Target, a Sel1 repeat family protein from Vibrio: MDNINYLSGFYSKKKFLEKLEIISKTNENYAFLIEASIYYHGEGFVRNLDKAIEIVESSPFYNENDPDQMSILGLSYYFKFTEAKDAPLDWYLKAKNYLKKSYQLDENYVTRELAFSLIKSSNLQDLELAGDIFRRFSEIGDEDDVYNYDVYLKGMKQLQEN

Starting binder, a nanobody (VHH) numbered sequentially along its chain: QVQLQESGGGSVQAGGSLTLSCAASGYTSSLIIMGWFRQAPGKENEGVAAIFPKVGVPTYADSVKGRFTISRDNAKDTVYLRMNSLKPEDTAIYYCASVDLPAGYFRPRRYWGQGTQVTVSS

The site is mostly helical. The binder's CDR2 covers target F10, Y11, F16, K19 and I23, while CDR3 runs past target S37, Y40, H41 and I72 toward F137. All structures and binding effects here are computed from modelled interfaces, not measured. Each trial edits the binder and is compared with the reference, the best design so far.

## Trial 1

The edits are G35N, V57P, T59L and F106K. G35 has no steady contact, V57 lies against target K19 and I23, T59 meets F10, Y11, K15 and K19 and hydrogen-bonds to Y11, and F106 covers F137, I140 and G141.

The result is a large predicted loss. No reliable pose emerges, so the contacts cannot single out a cause.

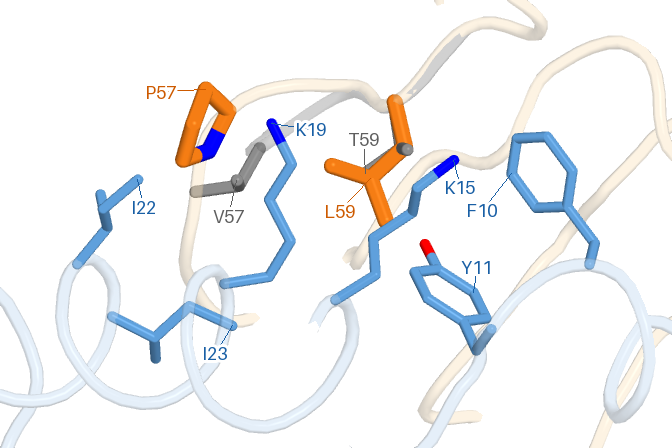
T59L and V57P are overlaid near target F10, Y11, K19 and I23, with old side chains gray, new ones orange and target residues blue. Dashes in these pictures mark polar contacts in a single prediction; the discussion ignores those that don't recur across predictions.

## Trial 2

This trial combines I32R, G35H, T59E and L101N. I32 touches target I34 and L101 touches L33 and D68, with G35 and T59 placed as before.

Computed binding goes down sharply, and the binder finds no dependable placement. Polar groups at nonpolar contacts may be costly, but no edit is isolated.

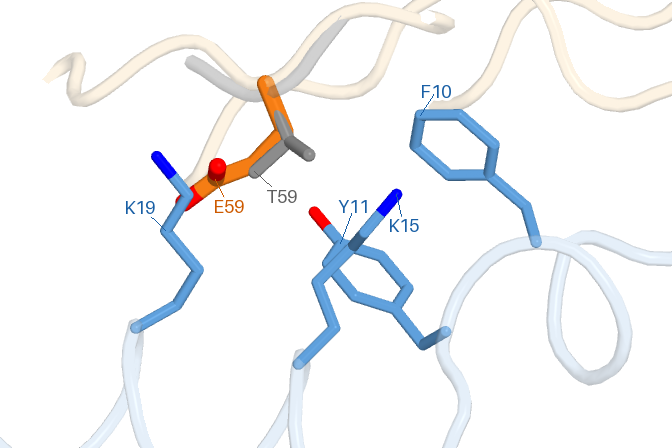
T59E is overlaid beside target F10, Y11, K15 and K19.

## Trial 3

F106P alone replaces the CDR3 ring that rests on target F137, I140 and G141.

It brings a predicted gain and becomes the reference. The pose shifts, leaving P106 just grazing target H41. Binder S30 gains hydrogen bonds to target Y30 and D68, and binder L31 meets target Y30, while some contacts with target L7, Y11 and I34 lapse. Proline restricts the backbone, so the benefit probably comes from reshaping the loop.

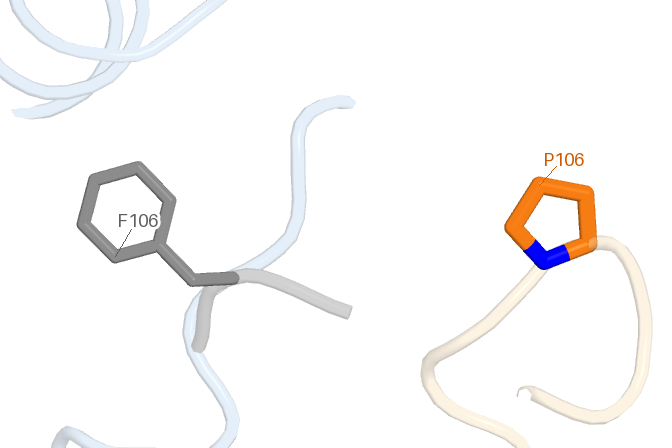
F106P is shown in overlay, with no target residue close enough to draw.

## Trial 4

S30K, V99A, P106V and P108A are applied together. S30 hydrogen-bonds to target Y30 and D68, V99 touches L7, P106 grazes H41 and P108 rests against it.

Computed binding falls steeply. K30 forms a salt bridge with target D68, but the bond to target Y30 disappears. A99 moves to Y6, V106 has no steady partner and A108 hardly reaches H41. Removing two prolines may loosen CDR3.

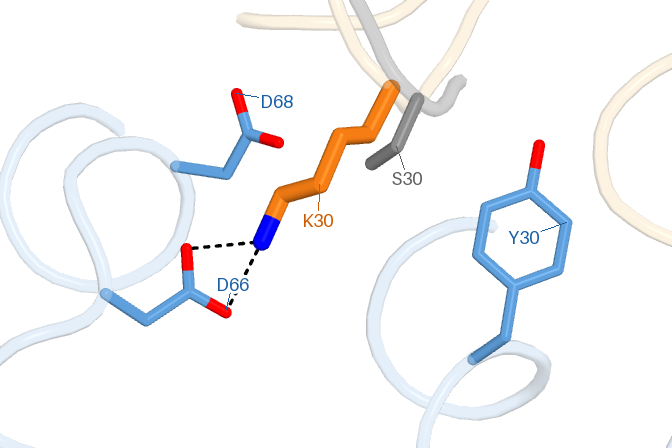
S30K is shown with target Y30, D66 and D68.

## Trial 5

CDR3 receives P102R, A103P, Y105S and R110T. P102 and A103 only brush target H41, Y105 brushes Y40, and R110 touches N5 and bonds to its backbone.

Computed binding goes up, and all four edits are carried forward. P103 settles against target Y40, S71, I72 and L75, roughly where P102 sat at the start. R102 meets Y109 and makes a backbone hydrogen bond to H41, S105 bonds to E113, and T110 touches L7 and bonds to the backbone of S8. Turning marginal contacts into packing and hydrogen bonds plausibly explains the group's gain.

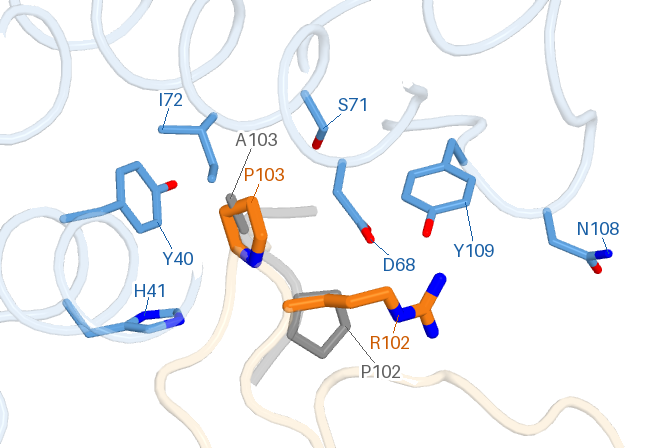
A103P and P102R are shown near target Y40, H41, S71, I72 and Y109.

## Trial 6

The edits are T28I, S30Y and R107P. T28 has no steady partner, the backbone of S30 bonds to target Y30, and R107 skims H41 and E43.

This is a predicted gain, and the variant becomes the reference. Binder Y30 keeps the backbone bond and adds packing against target Y30 and L33, while I28 and P107 add no contacts. Elsewhere, binder L101 gains target F16 and binder P103 gains S37. Aromatic packing and a stiffer CDR3 could both contribute.

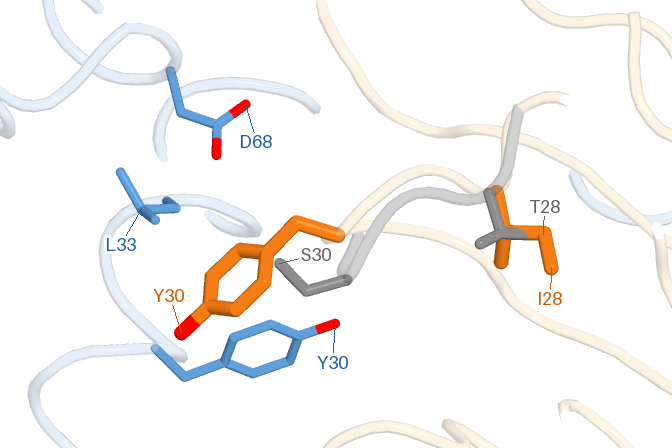
S30Y and T28I are shown with target Y30, L33 and D68.

## Trial 7

This trial makes L31G, F52R, T59S and S105L. L31 contacts target Y30 and L33, F52 sits among F16, I23 and I34, T59 spans F10, Y11, K15 and K19, and S105 bonds to E113.

A large predicted loss follows, with no trustworthy pose. Stripping nonpolar bulk and putting a charge among hydrophobic residues are plausible causes.

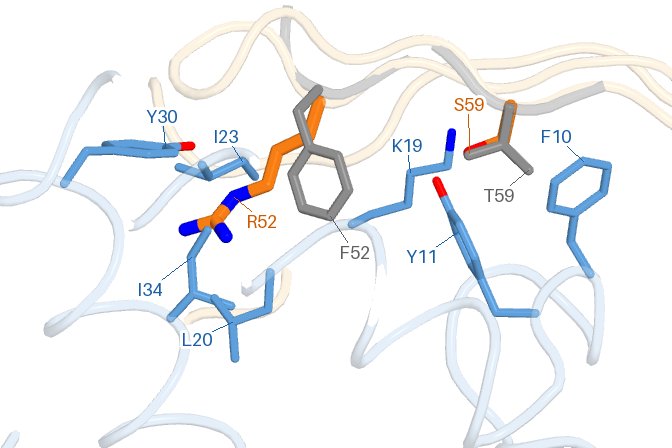
F52R and T59S are overlaid near target F10, Y11, K19, I23 and I34.

## Trial 8

I32V, A50R and P108A come together. I32 grazes target Y30, A50 lies against F10 and Y11, and P108 contacts Y6 and H41.

Computed binding goes far down. R50 trades the two aromatic rings for L7 and hydrogen bonds to the Y6 and L7 backbone, and it lies near the like charge of target K19. V32 loses its contact and A108 keeps only H41. Crowding and repulsion at position 50 are likely contributors.

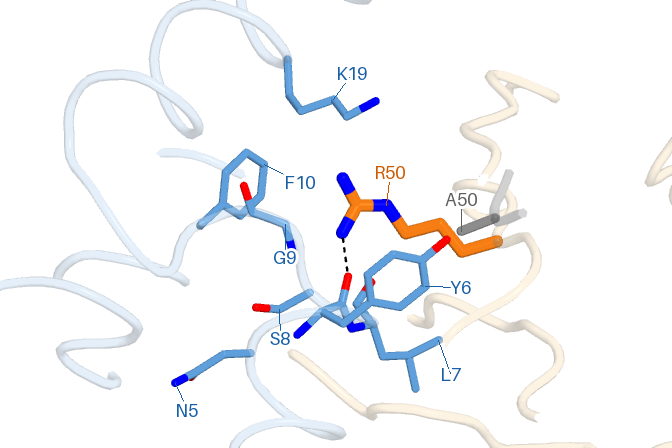
A50R is shown with target Y6, L7, F10 and K19.

## Trial 9

The edits are G35E, F52Q, V55I and P103N. G35 just reaches target L7, F52 contacts F16, I23 and I34, V55 contacts I23, N27 and Y30, and P103 contacts S37, Y40 and I72.

The predicted loss is large, and the pose is unresolved. Amides may substitute poorly for two nonpolar rings, though the charge at 35 could also be responsible.

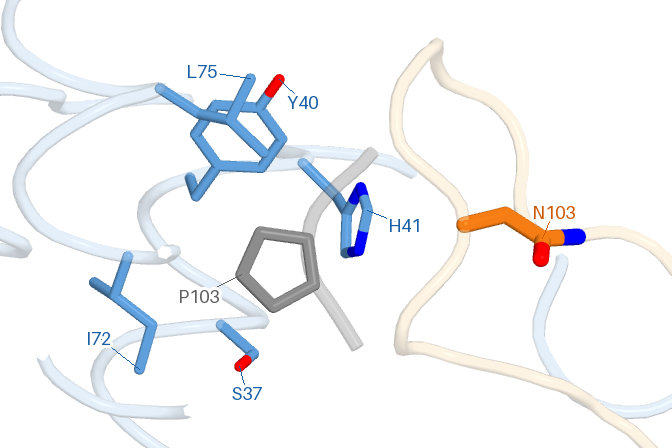
P103N is overlaid near target S37, Y40, H41 and I72.

## Trial 10

L31F, V57D and P103I are combined. L31 touches target Y30 and L33, V57 touches K19, I22 and I23, and P103 touches S37, Y40 and I72.

Computed binding drops heavily. D57 forms a salt bridge with K19 but leaves both isoleucines. F31 gives up target Y30 and gains I34 and D68, while I103 keeps the proline's partners and adds L75. The salt bridge apparently cannot offset the lost packing or altered loop shape.

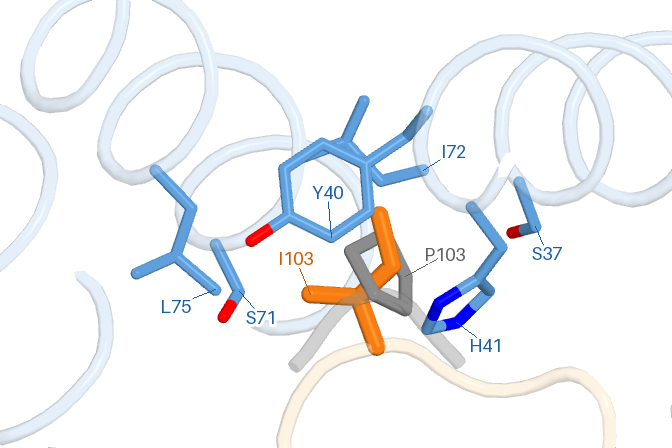
P103I is shown with target S37, Y40, I72 and L75.

## Trial 11

This trial introduces A50L, T59Y and L101T. A50 and T59 share target F10 and Y11, with T59 also reaching K15 and K19. L101 contacts Y6 and F16, and its backbone bonds to H41.

The variant shows a large predicted loss and no credible pose. Two larger side chains may overfill the space beside F10 and Y11.

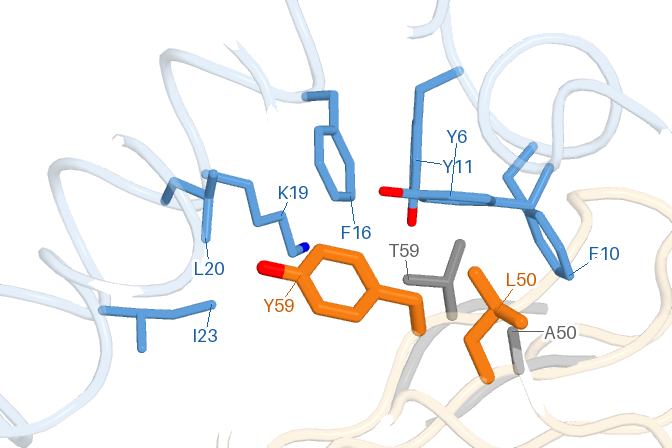
T59Y and A50L are shown near target F10, Y11, F16 and K19.

## Trial 12

The edits are Y30R, I32V, A50P and T59I. Binder Y30 contacts target Y30 and L33, I32 grazes target Y30, and A50 and T59 both lie against F10 and Y11.

Computed binding goes down markedly, and the pose shifts. R30 leaves L33 and forms salt bridges with D66 and D68, while V32 loses its contact. P50 keeps both rings, but I59 loses F10 and K15. Binder I33 and F37 also shed contacts with target L7, S8 and Y11, suggesting poorer seating on this segment.

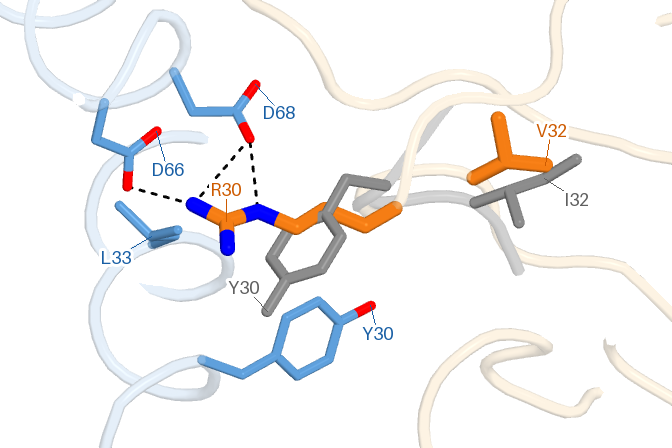
Y30R and I32V are shown with target Y30, L33, D66 and D68.

## Trial 13

Y30R is joined by P107R and T110Y. Binder Y30 rests on target Y30 and L33, P107 skims H41 and E43, and T110 touches S8 and bonds to its backbone.

Computed binding is about unchanged, and the reference stays. R30 keeps its backbone bond and exchanges packing for salt bridges with D66 and D68. R107 only grazes H41, and Y110 moves to Y6. These trades appear to balance, suggesting that Y30R alone does not explain trial 12.

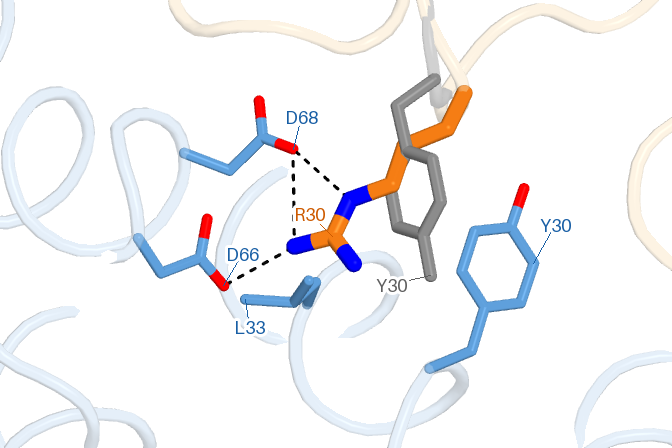
Y30R is shown with target Y30, L33, D66 and D68.

## Trial 14

G35D is the sole edit, at a glycine that makes only slight contact with target L7.

It causes a large predicted loss, with no reliable pose. Asparagine, histidine and glutamate here accompany the same result, so the position probably lacks room for these side chains, at the interface or within the nanobody's fold.

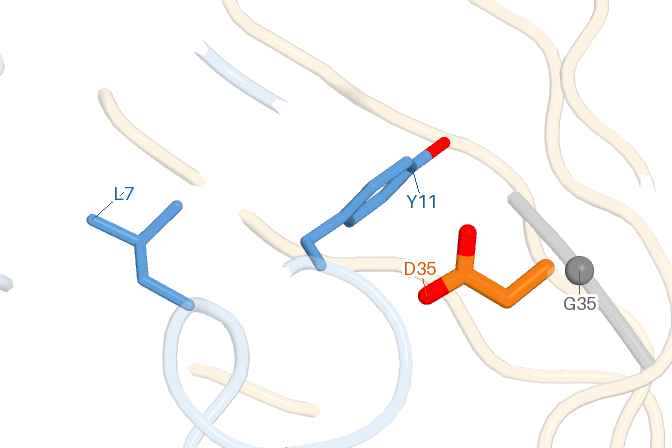
G35D is shown with target L7 and Y11.

## Trial 15

V57N alone changes the valine lying against target K19, I22 and I23.

Computed binding goes down substantially. N57 retains K19 and I23 but loses I22, and binder Y30, L31 and L101 each lose a packing contact. An amide likely suits this nonpolar patch poorly, consistent with the V57D variant.

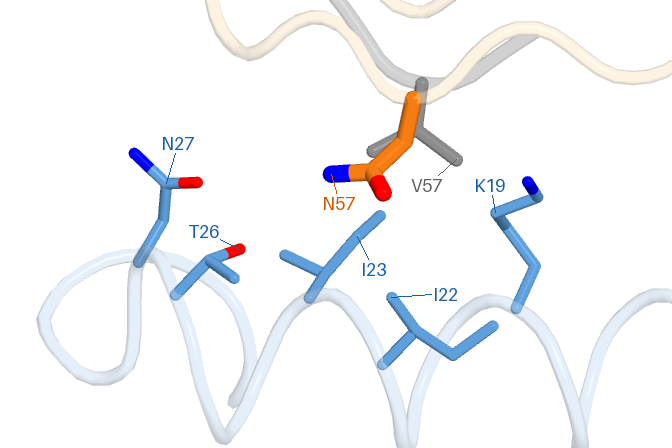
V57N is shown with target K19, I22 and I23.

## Final design

The best design is that of trial 6, a large predicted gain over the start with a confidently modelled interface. It carries T28I, S30Y, P102R, A103P, Y105S, F106P, R107P and R110T.

Final sequence: QVQLQESGGGSVQAGGSLTLSCAASGYISYLIIMGWFRQAPGKENEGVAAIFPKVGVPTYADSVKGRFTISRDNAKDTVYLRMNSLKPEDTAIYYCASVDLRPGSPPPRTYWGQGTQVTVSS

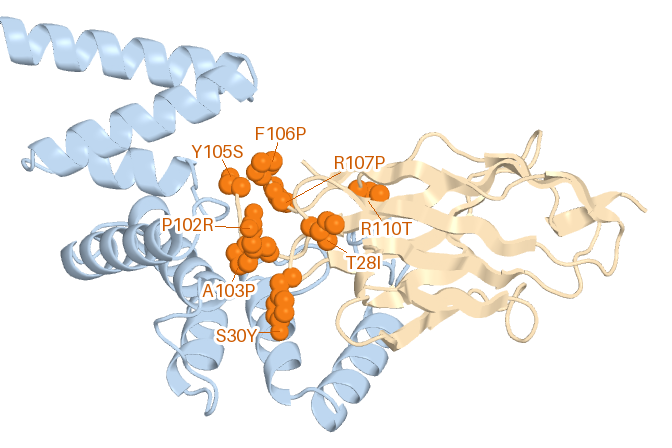
The final complex shows the target in pale blue, the binder in pale orange and side chains that differ from the start as orange spheres.

## What the target favors

The predictions favor largely nonpolar CDR2 contacts: binder F52 among target F16, I23 and I34, V57 against K19, I22 and I23, and compact A50 and T59 beside F10 and Y11. Single edits support keeping V57 and G35, while the evidence for the others comes from combined edits.

In CDR3, they favor proline at 106, the only isolated gain. As a group, they also favor P103 against target S37, Y40 and I72, R102 beside Y109, and small hydroxyl residues at 105 and 110 bonding to E113 and S8. In CDR1, tyrosine at 30 and leucine at 31 suit target Y30 and L33, although arginine at 30 appears tolerable.

The changes to avoid are polar side chains at 35 and 57 and, less certainly, added bulk at 50 or 59 and loss of the ring at 52. A new salt bridge is no guarantee of a predicted gain, particularly where it replaces nonpolar packing.